User: The target is a bacterial MerR family transcriptional regulator, possibly just one domain of it: MKTIDLQAFLLDSRIERVVLERWIARRWVLSIDDDGQPVLTDADAARACFIRDLTRDFGVNDEGIDLVLHLVDQLHGLRRMLADVRVQLDTVSPGQRDSTG

The starting binder is an antibody Fv, with a heavy chain (HC) and a light chain (LC): VH: EVQLQESGPSLVKPSQTLSLTCSVTGDSISSRSWSWIRKFPGNKLEYMGYISSKGFTGYHPSLKSRISITRDTSKNQYYLQLNSVTTEDTATYYCARGNLDYWGQGTSVTVSS VL: DIVLTQSPATLSVTPGDSVSLSCRASQSVNKYLHWYQQKSHESPRLLIKYASTLQSGIPSRFSGSGSGTDFTLSINSVETEDFGMYFCQQSYTDLFTFGGGTKLEIK

Where does it sit?

Expert: The site includes the target's helical residues Ala8, Leu11, Asp12, Arg17, Val18 and Glu21, loop residues Asp5, Arg14 and Asp35, and strand residue Gln37. Numbering runs sequentially along each chain, without an antibody scheme. All structures and outcomes here are computed, and none has been tested experimentally. Each design is compared with the reference, the best one so far.

User: HC Phe56 rests against the target's Asp12 and Arg14, LC Tyr32 against Arg17 and Glu21, hydrogen-bonding to the latter, and LC Asp94 against Leu11. Do HC F56V, LC Y32K and LC D94V together favour binding?

Expert: They are predicted to disfavour it strongly. No reliable binding arrangement emerges, so the new contacts are unknown. Losing two aromatic rings may be costly, but no single edit can be blamed.

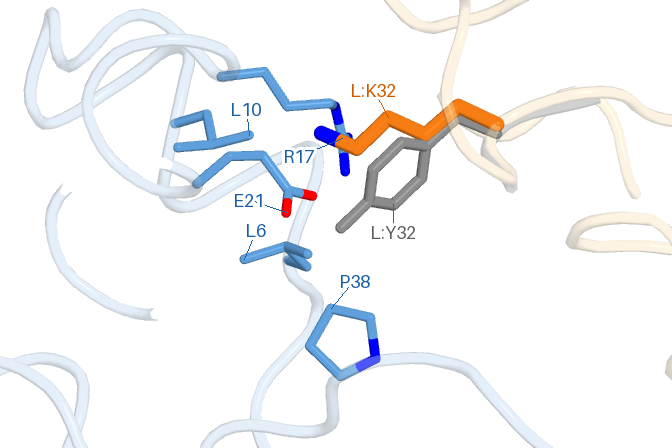
LC Y32K laid onto the earlier pose near Arg17 and Glu21, with the old side chain gray, the new one orange and target residues blue. Each close-up shows one of several predicted models, with close polar atoms joined by dashes; only those that persist from model to model count as bonds in the text.

User: HC Tyr50, in CDR-H2, lies against the target's Leu11. Is the HC Y50L design worse than the reference?

Expert: Yes, it is predicted to be far worse, and the complex becomes uncertain. Leucine is hydrophobic too, but probably lacks the reach and flat face that let the ring cover Leu11.

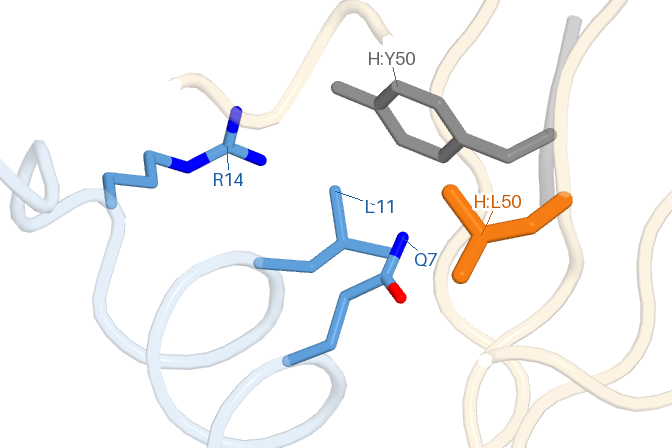
HC Y50L with the target's Gln7, Leu11 and Arg14.

User: Could you say whether LC Y32D alone is favourable? It replaces the CDR-L1 tyrosine touching Arg17 and Glu21.

Expert: No, the prediction is strongly unfavourable, with no dependable placement of the binder. Aspartate might seem to suit Arg17, but it gives up the ring's surface and could repel Glu21.

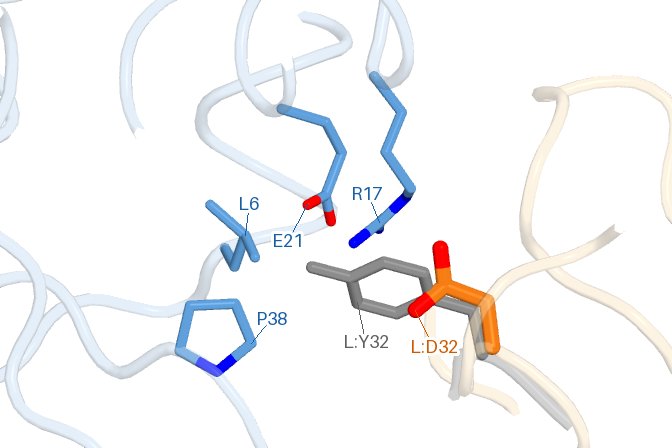
LC Y32D laid onto the earlier pose, with the target's Arg17 and Glu21.

User: HC Ser33, in CDR-H1, only grazes the target's Gln7, Ala8 and Leu11. Tell me whether HC S33P leaves binding better or worse.

Expert: Better, as modelled, and this design becomes the reference. Proline settles against Ala8 and Leu11, where its nonpolar ring plausibly fits better than a hydroxyl.

Contacts also shift elsewhere. LC Lys31 gains a salt bridge to Asp35, and LC Tyr92 gains hydrogen bonds to Glu21 and, through backbone, to Arg17. The salt bridge from HC Arg32 to Asp5 disappears, as do the hydrogen bonds from LC Tyr32 to Glu21 and LC Thr53 to Asp35.

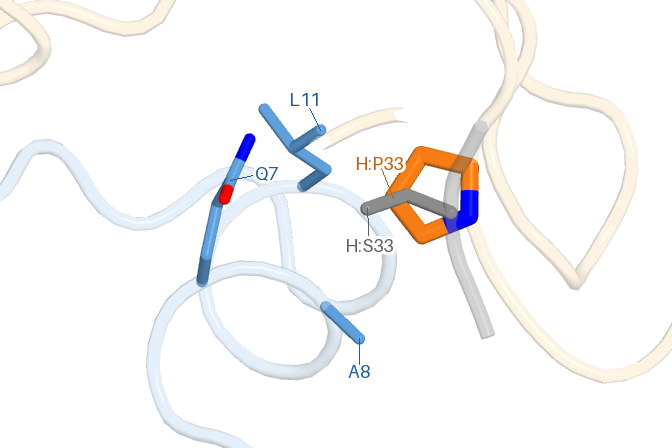
HC S33P with the target's Gln7, Ala8 and Leu11.

User: HC Phe56 contacts Asp12 and Arg14, LC Tyr50 leans on the target's Gln37, and LC Gln55 has no lasting contact. Comment on HC F56Y, LC Y50L and LC Q55E together.

Expert: They favour binding in the prediction, so all three enter the reference. Tyr56 keeps the same partners, Leu50 only brushes Gln37, and Glu55 makes no stable contact. These contacts don't explain the gain, and it can't be assigned to one edit.

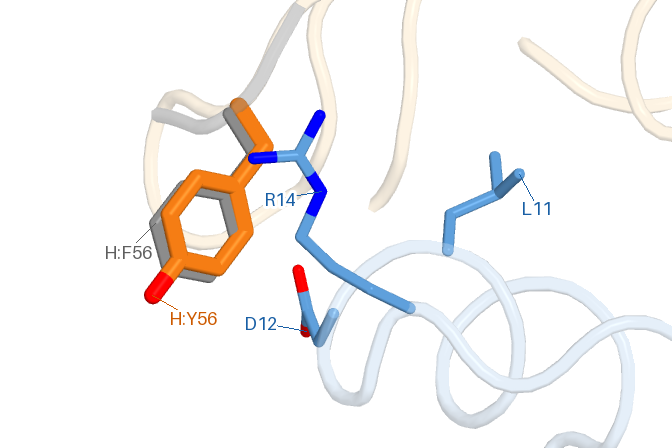
HC F56Y with the target's Leu11, Asp12 and Arg14.

User: HC Thr57, in CDR-H2, is just within reach of Arg14. Is the HC T57S design worse?

Expert: Yes, its predicted binding is worse. Serine loses that faint contact, although HC Ser53 gains a hydrogen bond to Asp12. The contacts offer little explanation; perhaps threonine's branched side chain helps hold the loop's shape.

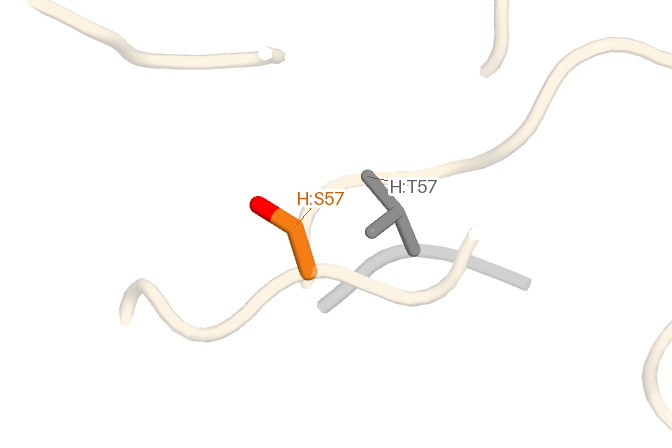
HC T57S, with no target residue close enough to be drawn.

User: HC Ser53, in the same loop, has a backbone hydrogen bond with Asp12. Is HC S53R a favourable edit?

Expert: Yes, it is predicted to be favourable and joins the reference. Arginine keeps the backbone bond, lies against Ala8 and Asp12, and forms a salt bridge with Asp12. A long side chain with a positive tip likely suits this spot by supplying both packing and charge pairing.

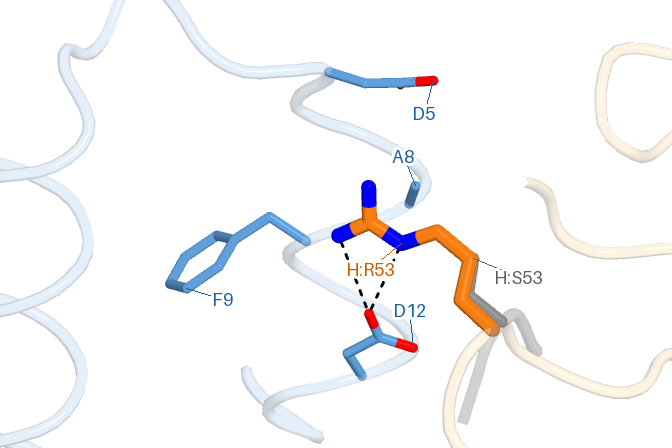
HC S53R with the target's Asp5, Ala8, Phe9 and Asp12.

User: HC Asn99, in CDR-H3, has no consistent contact with the target. Does HC N99R leave binding better or worse?

Expert: Neither; computed binding is about equal, so the reference stays. Arginine forms a salt bridge with Asp5, while LC Asn30 loses its hydrogen bond to Glu21. The two may offset each other, or the new bridge may be worth little, as is common when charges are exposed to water.

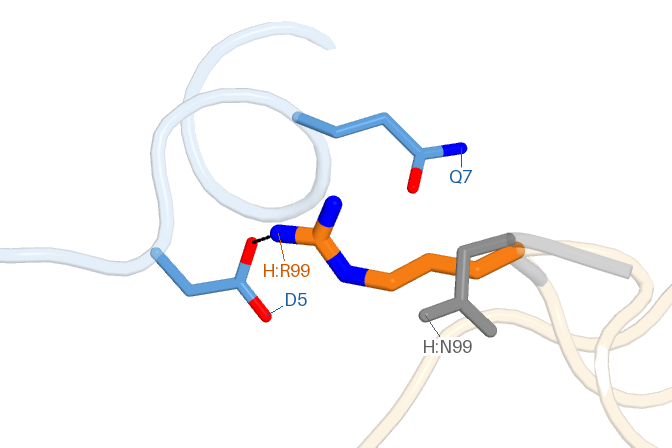
HC N99R with the target's Asp5 and Gln7.

User: HC Tyr56 sits against Asp12 and Arg14, and LC Leu50 skims Gln37. LC Tyr92, in CDR-L3, touches Arg17, Val18 and Glu21, with a hydrogen bond to Glu21 and a backbone one to Arg17. Do HC Y56W, LC L50S and LC Y92F together favour binding?

Expert: They disfavour it heavily in the prediction. Trp56 keeps its partners and hydrogen-bonds to the backbone of Asp12, and Ser50 hydrogen-bonds to Gln37. However, Phe92 retains only its packing with Arg17 and Val18, and HC Ser52 loses its hydrogen bond to Asp12. The lost bonds may matter more than the new ones, though the edits' effects can't be separated here.

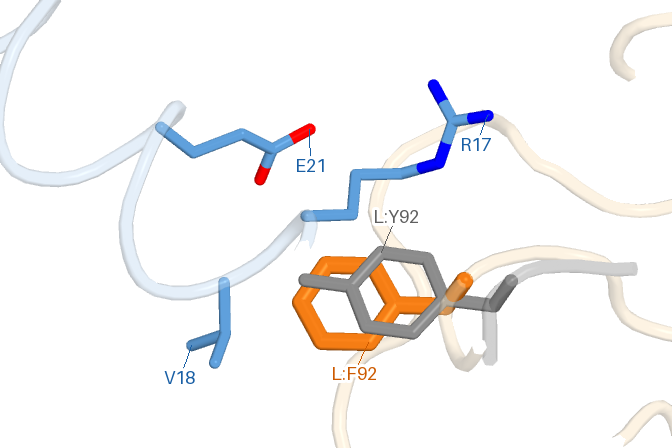
LC Y92F with the target's Arg17, Val18 and Glu21.

User: LC Leu50, in CDR-L2, makes only glancing contact with Gln37. Is the LC L50F design worse than the reference?

Expert: No, they are predicted to be comparable, and leucine stays. Phenylalanine restores ring packing against Gln37, which suggests that covering this polar residue adds little.

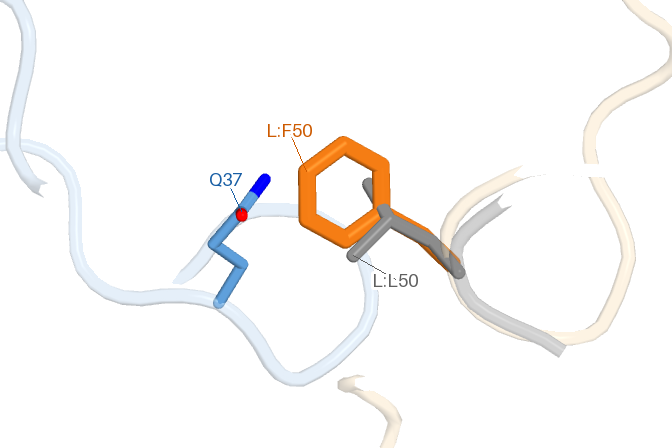
LC L50F with the target's Gln37.

User: HC Arg53 touches Ala8 and holds Asp12 by a salt bridge and a backbone bond. HC Gly98 has no regular contact. LC Tyr32 now lies against Arg17 and Gln37, hydrogen-bonding to Arg17. Are HC R53Y, HC G98L and LC Y32W favourable together?

Expert: No, they are predicted to be very unfavourable, leaving no trustworthy model of the complex. The lost positive charge, new bulk in CDR-H3 or the larger ring at LC 32 could each contribute.

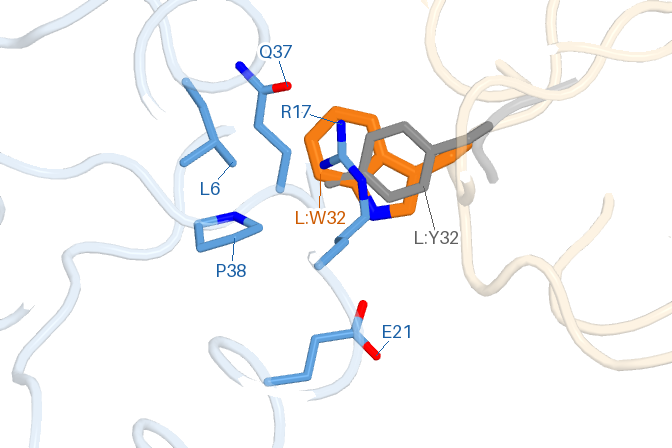
LC Y32W with the target's Arg17, Glu21 and Gln37.

User: Tell me whether HC Y56V alone leaves binding better or worse, given the tyrosine's contacts with Asp12 and Arg14.

Expert: Neither; the modelled binding is about the same, and tyrosine stays. Valine reaches both residues, so a ring seems unnecessary. This hints that the LC edits drove the loss in the first design, although the reference has since changed.

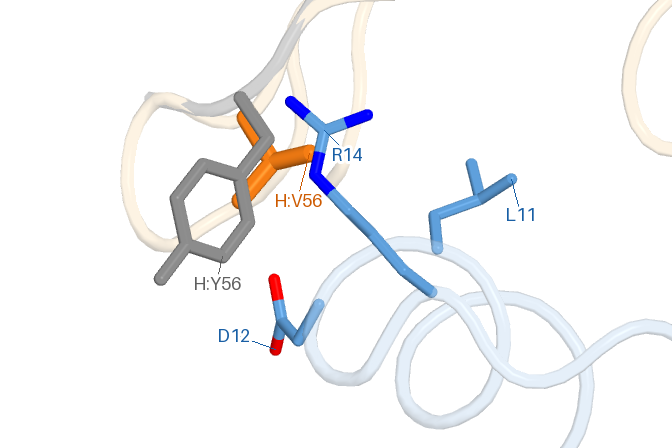
HC Y56V with the target's Leu11, Asp12 and Arg14.

User: Comment on HC Y56G, which removes that same side chain from Asp12 and Arg14.

Expert: It is predicted to disfavour binding sharply, and the binder's position becomes uncertain. Since phenylalanine, tyrosine and valine all make these contacts, the position probably needs some side chain for packing. Glycine may also loosen CDR-H2.

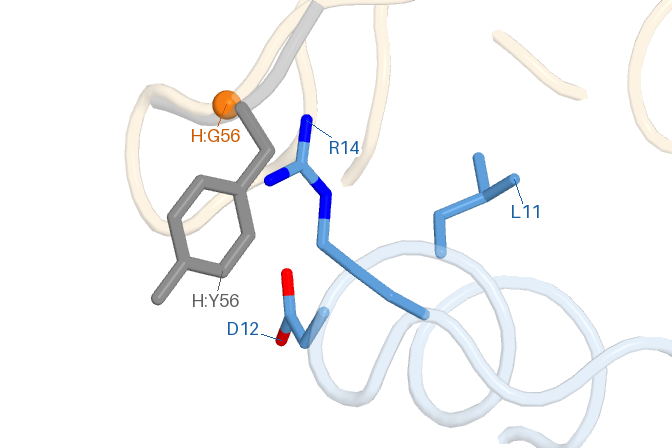
HC Y56G laid onto the earlier pose, with the target's Leu11, Asp12 and Arg14.

User: LC Tyr92 spans Arg17, Val18 and Glu21, with hydrogen bonds to Arg17 and Glu21. Is the design with LC Y92F alone worse?

Expert: Yes, it is predicted to be worse. Phenylalanine keeps all the packing and the backbone bond to Arg17, but has no hydroxyl to donate to Glu21. That bond is the likely cost. The drop is smaller than in the earlier design containing this edit, so the other edits there probably contributed.

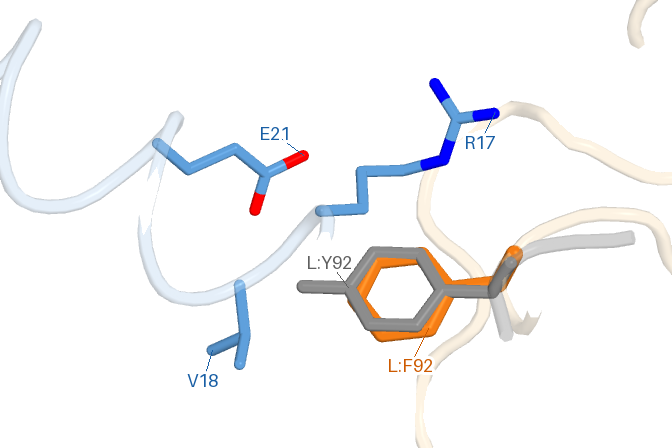
LC Y92F with the target's Arg17, Val18 and Glu21.

User: LC Asn30, in CDR-L1, also hydrogen-bonds to Glu21. Could you say whether LC N30G is favourable?

Expert: It is neutral in the prediction, and asparagine stays. Glycine makes no lasting contact, so this bond appears dispensable. Two hydrogen bonds to the same target residue need not be equally valuable.

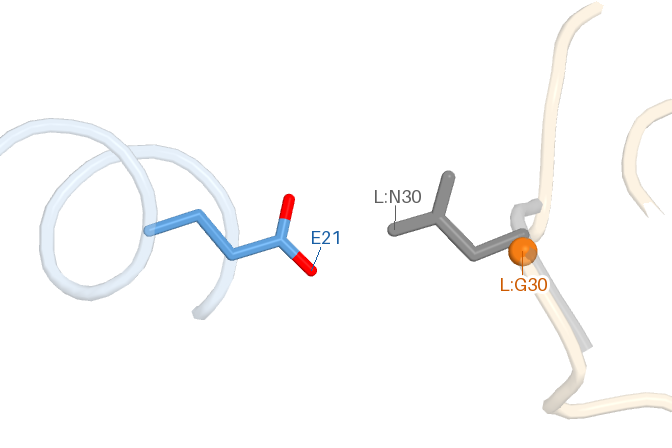
LC N30G with the target's Glu21.

User: HC Arg53 lies along Ala8 and Asp12, with its salt bridge and backbone bond to Asp12. Does HC R53L leave binding better or worse?

Expert: Worse, as computed. Leucine keeps the Ala8 contact and the backbone bond, but loses both the salt bridge and the packing with Asp12. With serine also behind arginine, the likely advantage is reaching Asp12 with a positive charge.

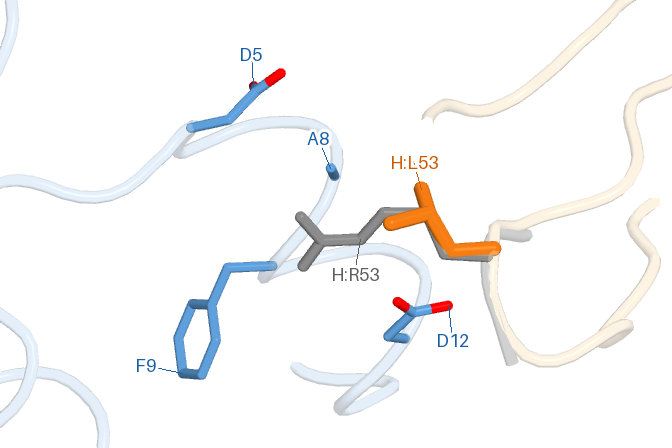
HC R53L with the target's Ala8, Phe9 and Asp12.

User: HC Ser52, in CDR-H2, nestles against Leu11 and hydrogen-bonds to Asp12. Does HC S52M favour binding?

Expert: It is predicted to disfavour it severely, with no convincing bound arrangement. Methionine lacks the hydroxyl for Asp12 and is probably too large for the space beside Leu11.

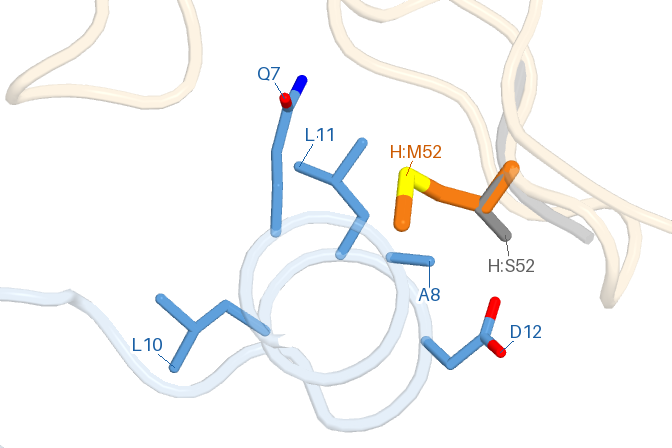
HC S52M laid onto the earlier pose, with the target's Ala8, Leu11 and Asp12.

User: Which design is best overall?

Expert: The one carrying HC S33P, S53R and F56Y with LC Y50L and Q55E. It is predicted to bind far better than the start, and its interface is modelled with confidence: VH: EVQLQESGPSLVKPSQTLSLTCSVTGDSISSRPWSWIRKFPGNKLEYMGYISRKGYTGYHPSLKSRISITRDTSKNQYYLQLNSVTTEDTATYYCARGNLDYWGQGTSVTVSS VL: DIVLTQSPATLSVTPGDSVSLSCRASQSVNKYLHWYQQKSHESPRLLIKLASTLESGIPSRFSGSGSGTDFTLSINSVETEDFGMYFCQQSYTDLFTFGGGTKLEIK

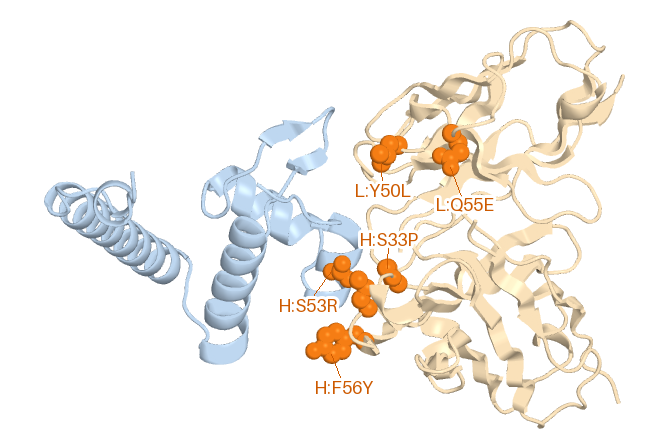
The whole final complex, with the target pale blue, the binder pale orange and side chains that differ from the start as orange spheres.

User: What does this target want from a binder?

Expert: The predictions favour covering two patches. At the target's Ala8, Leu11, Asp12 and Arg14, they favour a compact nonpolar proline at HC 33, an aromatic tyrosine at HC 50, a small hydrogen-bonding serine at HC 52 and a positive arginine at HC 53. HC 56 needs a side chain that packs, though valine does about as well as tyrosine, and threonine is preferred to serine at HC 57.

At the target's Arg17, Val18 and Glu21, they favour tyrosine at LC 32 and LC 92, the latter offering its hydroxyl to Glu21. LC 30, LC 50 and HC 99 look more tolerant, and extra contacts with Gln37 or Asp5 bring no clear predicted gain.

The changes to avoid, on these predictions, are shrinking HC 50 to leucine, adding bulk at HC 52, removing the charge at HC 53, using glycine at HC 56, putting aspartate at LC 32 and dropping the hydroxyl at LC 92.